# Mutations in a minibinder against a Clostridia clan AA aspartic protease

The target was a clan AA aspartic protease from Clostridia.

Target sequence: MHSYEYPYIDLSISVGKYKENVHAYIDTGFEGYIVLPENYVEKIGSPAFISNWEVADGALVAAAEYIGTIVIPDIGFTLMARITCLGNEILIGRAVIDHLRLIFDRGRQVIIYND

Starting binder sequence: SSALSKAEKELAKEVKELRLLAFEVMAGNNEDVTFLKDLGKSGATFPEKAHMLKAVVKEYKEESDDEEGKAKLEKKKNEAMKALEKYEAAKAAQ

Predicted starting complex, target first:
């Protein structure tokens, strides 16, 4: 599988009946699963719980949390995941990408293997 | 010693038992258990783990036809959520 926008990966998320394809930035410094912008709460609905996250200035910010599924169909990858709605970016972290073999190809693409 | 400390220990016990039961039930049905393994290693608090495991049980109930496993998980989830309730009450009284 190839991603032609560097360093992003296209994947699907689901929470119950809610499903969406997303274009996620690969963030090797993020130890969690996936972060969605705060406005996704309006799309997904009531969270399973609220957690506190420490942001750059040391403050705690409340974030909606969900349990759902990440799917990358082209490589037969499926993973139950914690989904956090926080900030304004779509980030995928090491809890997901550490299950995959990734090649960051000269700043041009990411090649993705489920092997 | 204190009521809070006792409630915290009971919550930790119930959360650990619920995670292990969920692992046993889901692995026994060839379900992916990666999230449950990660949860066992995570630095999440026991209240957070209880909420996450409640959501895992809900997902299993909605997606599985394993009626025996659903019943076991529902019972154990209710015990864990009672322990969480007692913990939150003890914490608020502090």
């Amino acid at each position: 599988m190839h991603s032609y926008e560097y360093p992003y990966i296209d994947l699907s998320i689901s929470v119950g009946k809610y499903k969406e394809n997303v274009h996620a930035y690969i963030d090797t410094g993020f130890e969690g699963y996936i972060v969605l912008p705060e406005n996704y709460v309006e799309k997904i609905g009531s969270p399973a719980f609220i957690s506190n996250w420490e942001v750059a200035d040391g403050a705690l910010v409340a974030a909606a949390e969900y349990i759902g599924t990440i799917v990358i169909p082209d490589i037969g990858f499926t993973l139950m995941a914690r989904i956090t709605c926080l900030g304004n970016e779509i980030l995928i972290g090491r809890a997901v990408i550490d299950h995959l073999r990734l090649i960051f190809d000269r700043g041009r693409q990411v090649i993705i293997y489920n092997d | 010693s204190s009521a809070l400390s006792k409630a915290e220990k009971e919550l930790a016990k119930e959360v650990k038992e619920l995670r292990l039961l969920a692992f046993e039930v889901m692995a026994g049905n060839n379900e992916d258990v990666t999230f449950l393994k990660d949860l066992g290693k995570s630095g999440a608090t026991f209240p957070e783990k209880a909420h996450m495991l409640k959501a895992v049980v809900k997902e299993y109930k909605e997606e599985s036809d394993d009626e025996e496993g659903k019943a076991k998980l529902e019972k154990k989830k209710n015990e864990a959520m009672k322990a969480l309730e007692k913990y939150e009450a003890a914490k608020a009284a502090q």

All structures and changes in binding described here were predicted by computation, and none was observed in an experiment.

Mutant 1. Modelled in complex with the target, the p.His51Asn mutant appeared to be a much weaker binder than the starting design, which served as the template. His51, in the binder's third helix, had rested against Phe49 in a target strand. With asparagine there, the binder could not be placed reliably. The smaller amide was probably a poor substitute for a ring lying against an aromatic side chain.

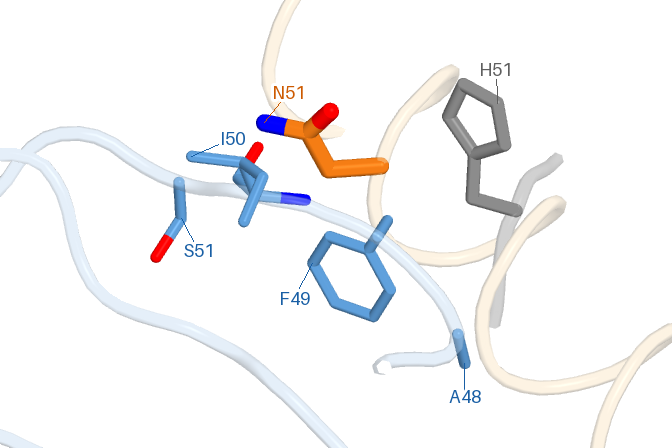
The p.His51Asn site, overlaid on the template's pose, with the old side chain in gray, the new one in orange and target Ala48, Phe49, Ile50 and Ser51 in blue. Throughout, dashed lines are the polar contacts of just the one model drawn; the text follows the consensus of the predictions, so the two can differ.

Mutant 2. Relative to the template, p.Glu48Arg made the design a poorer predicted binder. Glu48, in binder helix 3, had only grazed target Ser51. Arginine reached target Phe49 and hydrogen-bonded to the Ile50 backbone, but brought its positive charge close to target Arg82. Contacts also shifted elsewhere: some formed, while binder Phe35 lost target Ala81 and Arg82, and binder His51 lost Phe49. Charge repulsion and these losses may have outweighed the gains.

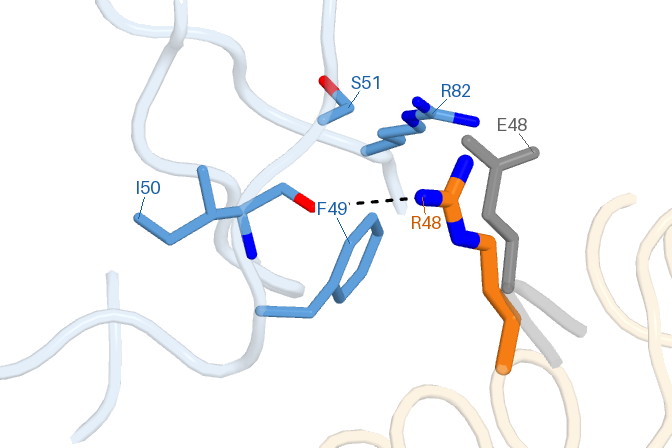
The p.Glu48Arg site with target Phe49, Ile50, Ser51 and Arg82.

Mutant 3. For p.Phe35Trp, the computed affinity declined sharply. Phe35, in binder helix 2, had nestled among target Tyr33, from a loop, and the strand residues Ile67, Met80, Ala81 and Arg82. The mutant yielded no dependable model of the complex, which suggested that the larger indole did not fit the space occupied by the phenyl ring.

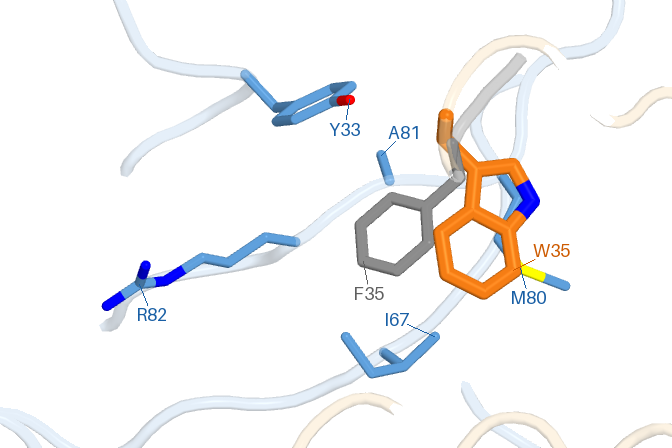
The p.Phe35Trp mutant laid onto the template's pose, with target Tyr33, Ile67, Met80, Ala81 and Arg82.

Mutant 4. In the computational screen, p.His51Gly was predicted to weaken binding greatly. Glycine left no side chain to take over the histidine's contact with target Phe49, and the binder's position became uncertain. Its flexible backbone may also have loosened helix 3, although loss of the ring was the feature shared with the asparagine mutant.

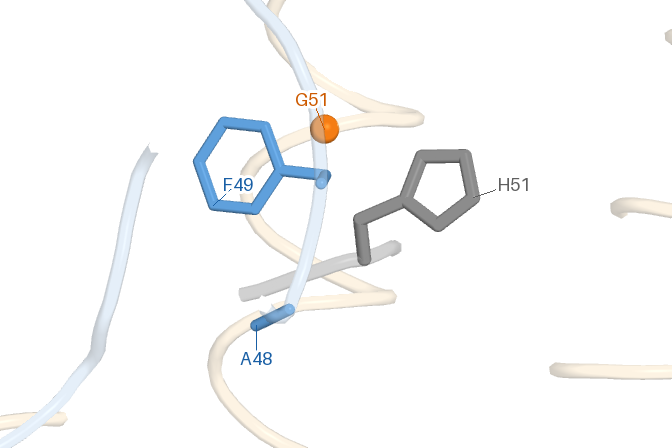
The p.His51Gly mutant laid onto the template's pose, beside target Ala48 and Phe49.

Mutant 5. With p.Phe35Arg and p.Ala55Tyr together, predicted affinity fell far below that of the template. Binder Phe35 and Ala55, the latter in helix 3, had both touched target Ile67, and no convincing bound arrangement emerged after their replacement. A charge in a largely nonpolar site or a bulky ring in place of a methyl group could each have been responsible.

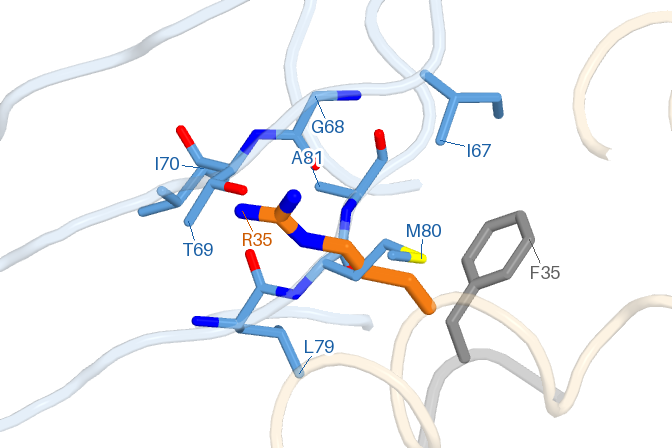
The p.Phe35Arg site, overlaid on the template's pose, with target Ile67, Gly68, Thr69, Ile70, Leu79, Met80 and Ala81.

Mutant 6. Carrying p.Pro47Arg, the binder formed a stronger modelled interaction than the template did. Pro47, in helix 3, had made no lasting contact with the target, whereas arginine hydrogen-bonded to the backbone of target Ile50. Its binder neighbour Glu48 gained packing against target Phe49 and a salt bridge to Arg82, while binder Asp38 switched its hydrogen bond from target Tyr33 to His99. Binder Phe35 and Val56 lost target Arg82 and Met80, respectively. Either the new polar contacts or a backbone freed from proline's constraint could have helped. This mutant became the template.

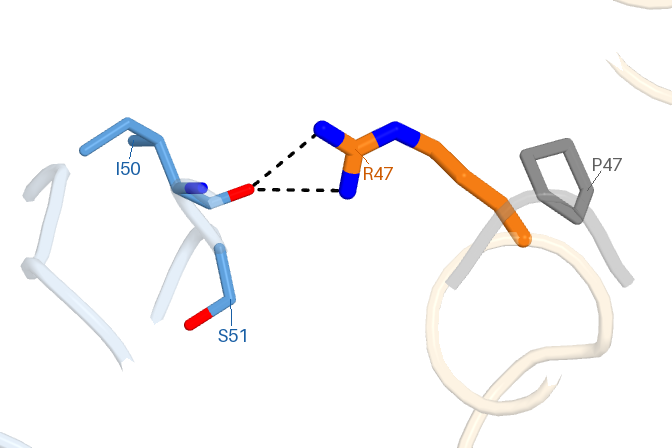
The p.Pro47Arg site with target Ile50 and Ser51.

Mutant 7. The p.Glu48Thr mutant, modelled with the target, seemed a far weaker binder than the new template. Threonine still lay against target Phe49 but could not form the salt bridge to Arg82, and binder Phe35 lost contact with target Ile67. Together with the earlier arginine mutation at this position, this pointed to a preference for negative charge opposite Arg82.

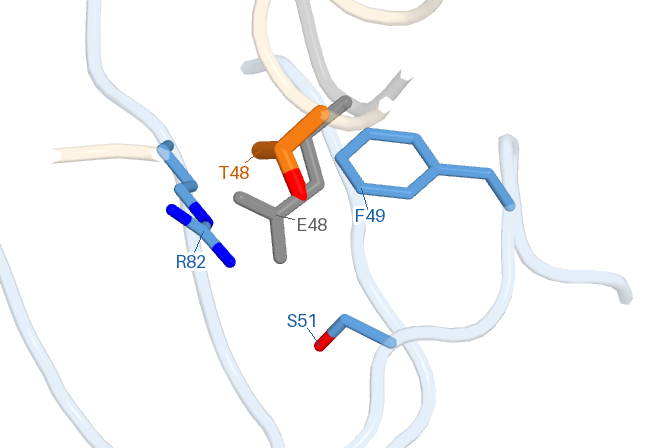
The p.Glu48Thr site with target Phe49, Ser51 and Arg82.

Mutant 8. Compared with the template, p.Asp32Asn plus p.Asp38Leu gave a much poorer predicted binder. In binder helix 2, Asp32 had only brushed target Thr78, while Asp38 had hydrogen-bonded to His99 in a target helix. The mutant could not be positioned with confidence. Leucine's inability to make that hydrogen bond was a plausible cause, but neither mutation was tested alone.

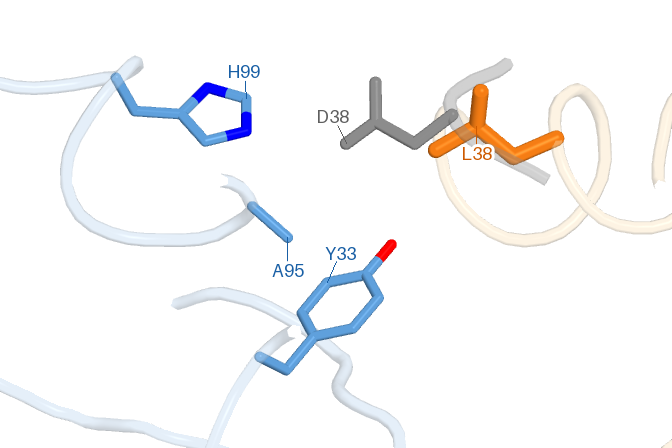
The p.Asp38Leu site with target Tyr33, Ala95 and His99.

Mutant 9. For p.Ala55Leu, the expected affinity dropped steeply. The methyl group of binder Ala55 had sat against target Ile67, and with leucine no reliable complex was obtained. Leucine is both hydrophobic and well suited to helices, so size was the likely problem. That reading also fitted the double mutant containing tyrosine here.

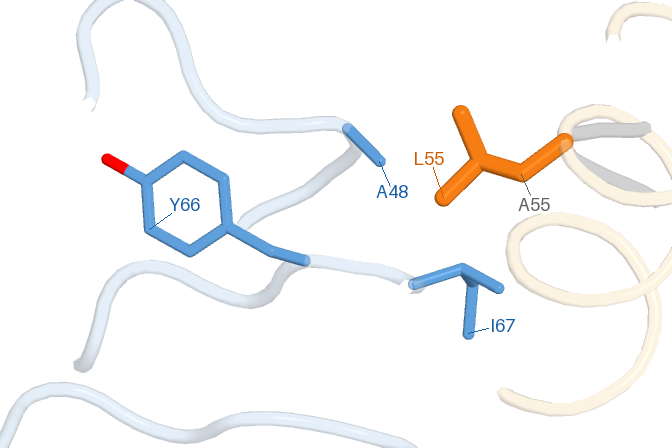
The p.Ala55Leu mutant laid onto the template's pose, with target Ala48, Tyr66 and Ile67.

Mutant 10. The p.Phe35Lys mutation was predicted to weaken binding severely. The template's phenyl ring had contacted target Tyr33, Ile67, Met80 and Ala81, whereas the lysine mutant had no well-defined placement. A flexible, charged side chain would be costly to bury among these residues and probably could not reproduce the ring's flat packing surface.

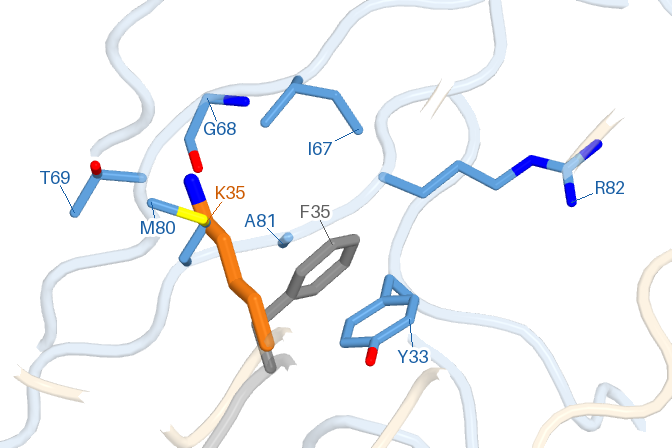
The p.Phe35Lys site, overlaid on the template's pose, with target Tyr33, Ile67, Gly68, Thr69, Met80, Ala81 and Arg82.

Mutant 11. With p.Glu59Ile, computed affinity rose far above that of the template. Glu59, in binder helix 3, had scarcely reached target Met80. Isoleucine packed against both Met80 and Ile67, the same target residues that helped seat binder Phe35. Exchanging a carboxylate for a branched hydrocarbon presumably extended the hydrophobic interface and removed a charge from its edge. The mutation was carried forward alongside p.Pro47Arg.

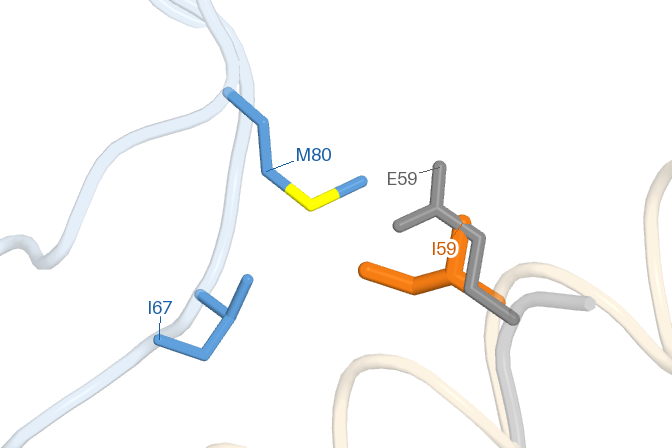
The p.Glu59Ile site with target Ile67 and Met80.

Mutant 12. Carrying p.Phe23Leu and p.Asp32Ala, the binder was predicted to interact more strongly than the template. Position 23, in binder helix 1, made no consistent target contact with either side chain, and binder position 32 merely traded a glancing contact with target Thr78 for one with Met80. Binder Glu31 gained packing against Thr78, while binder Thr34 and Ile59 lost target Leu79 and Met80, respectively. These contacts did not explain the gain, and neither mutation could be credited alone. Both entered the template.

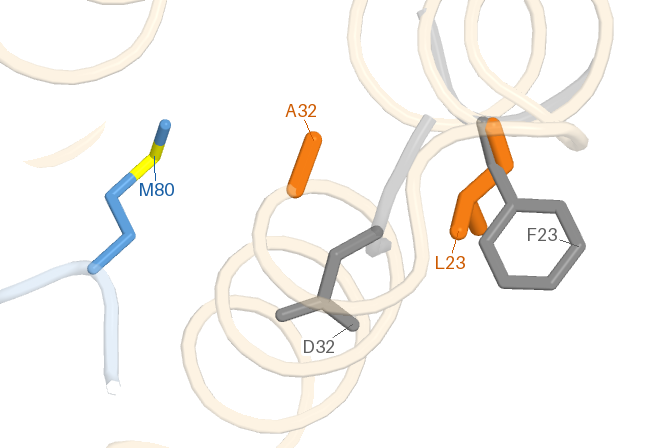
The p.Asp32Ala and p.Phe23Leu sites, with the previous binder laid onto the new pose and target Met80 drawn.

Mutant 13. In the modelled complex, the p.Arg47Val mutant seemed about as good a binder as the template. Valine gave up the hydrogen bond to the target Ile50 backbone without a stable replacement, and binder Glu48 no longer lay against target Phe49. Those contacts therefore looked dispensable, and the earlier gain at position 47 may have owed more to removing proline than to adding arginine. The template kept Arg47.

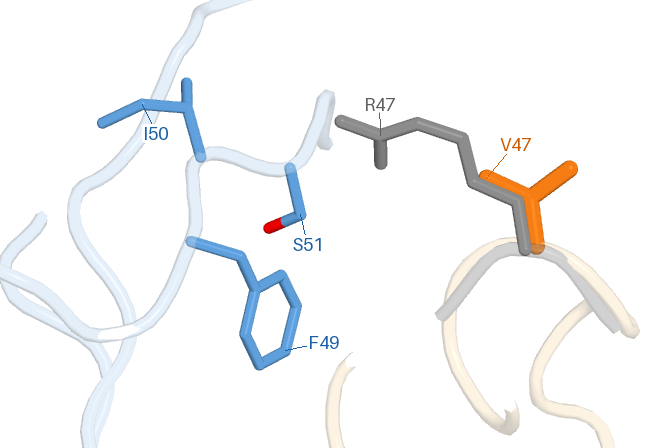
The p.Arg47Val site with target Phe49, Ile50 and Ser51.

Mutant 14. Relative to the template, p.Glu31Gln with p.Glu48Trp made the design a poorer predicted binder. Gln31, in binder helix 2, preserved the contact with target Thr78. Binder Trp48 spread across target Phe49, Ile50 and Ser51, but the salt bridge to Arg82 disappeared, as did binder Arg47's hydrogen bond to Ile50. Broader packing apparently did not compensate for the lost charge pair, though a contribution from position 31 could not be excluded.

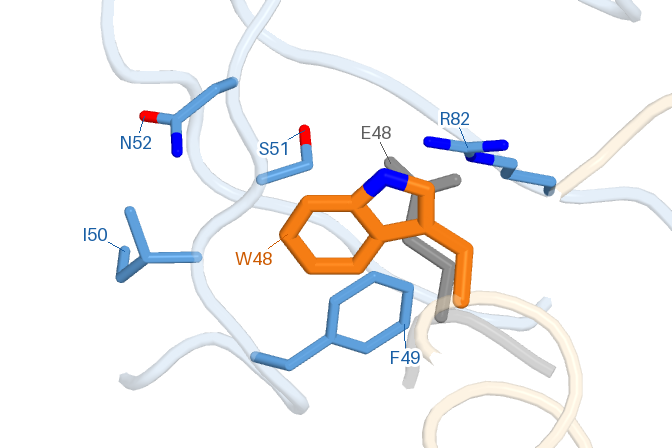
The p.Glu48Trp site with target Phe49, Ile50, Ser51, Asn52 and Arg82.

Mutant 15. For p.Ile59Lys, the computed affinity declined. Binder Ile59 had packed against target Ile67, and lysine lay against Met80 instead. Since both glutamate and lysine fared worse than isoleucine here, this patch seemed to favor a nonpolar side chain over a charge of either sign.

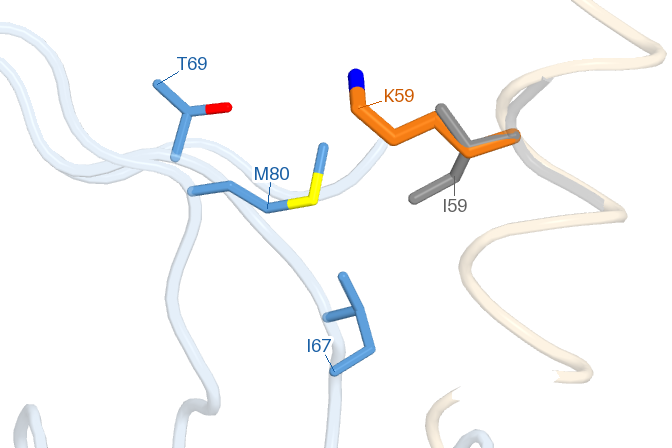
The p.Ile59Lys site with target Ile67, Thr69 and Met80.

Mutant 16. In the screen, p.Phe35Tyr combined with p.Arg47Met was predicted to weaken binding greatly. Binder Tyr35 retained the ring's contacts with target Tyr33, Ile67, Met80 and Ala81, while binder Met47 lost the hydrogen bond to target Ile50. The contacts alone did not account for so large a drop, because valine had lost that bond without evident cost. Burial of the tyrosine hydroxyl was a reasonable suspect, but its effect was not isolated.

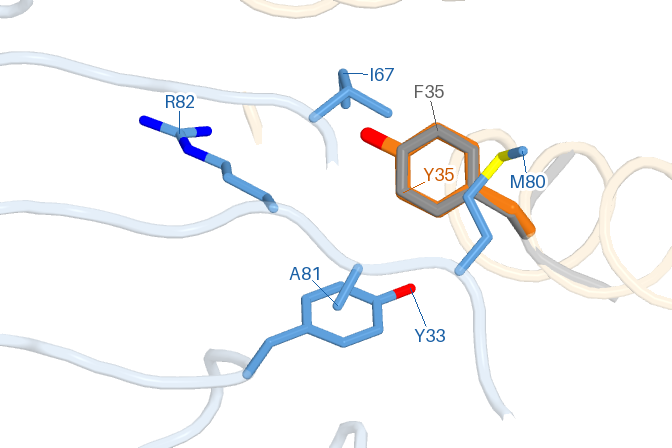
The p.Phe35Tyr site with target Tyr33, Ile67, Met80, Ala81 and Arg82.

Mutant 17. With p.His51Val, predicted affinity fell relative to the template. Valine still touched target Phe49, but binder Glu48 no longer did, and binder Arg47 lost its hydrogen bond to target Ile50. The same losses had been tolerated in mutant 13, so the cause may have been poorer coverage of Phe49 by a short, branched side chain. The penalty was smaller than those of asparagine and glycine, although they were tested on an earlier template.

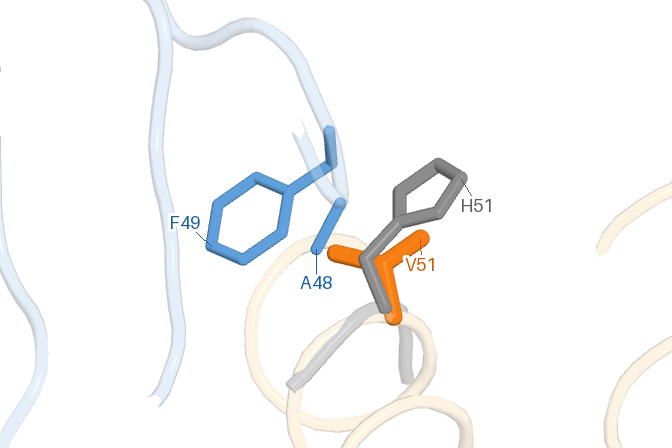
The p.His51Val site with target Ala48 and Phe49.

The best design overall was mutant 12, which carried p.Phe23Leu, p.Asp32Ala, p.Pro47Arg and p.Glu59Ile. It was predicted to bind far better than the starting design, and its interface was modelled with confidence.

Final binder sequence: SSALSKAEKELAKEVKELRLLALEVMAGNNEAVTFLKDLGKSGATFREKAHMLKAVVKIYKEESDDEEGKAKLEKKKNEAMKALEKYEAAKAAQ

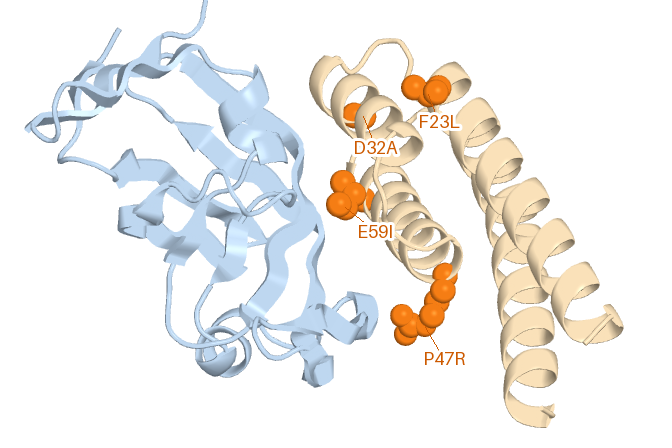
The whole final complex, with the target in pale blue, the binder in pale orange and the side chains that differ from the start as orange spheres.

The predictions favored a binder whose second and third helices fitted closely over the target's hydrophobic strand residues Phe49, Ile67 and Met80. On the binder, that meant phenylalanine at 35, a small alanine at 55 and a nonpolar isoleucine at 59, all against target Ile67, with histidine at 51 against target Phe49. Binder Met52 spanned target Phe49, Ile67 and Arg82 but was never varied.

Around this core, the predictions favored binder Glu48 paired with target Arg82 and, less certainly, binder Asp38 hydrogen-bonded to target His99. Binder position 47 did better with arginine than with proline, and valine served about as well as arginine. Binder Leu23 and Ala32 were supported only as a pair. The changes to avoid, by these predictions, were charge or extra bulk at 35, larger side chains at 55, smaller ones at 51, charge at 59 and loss of the acid at 48.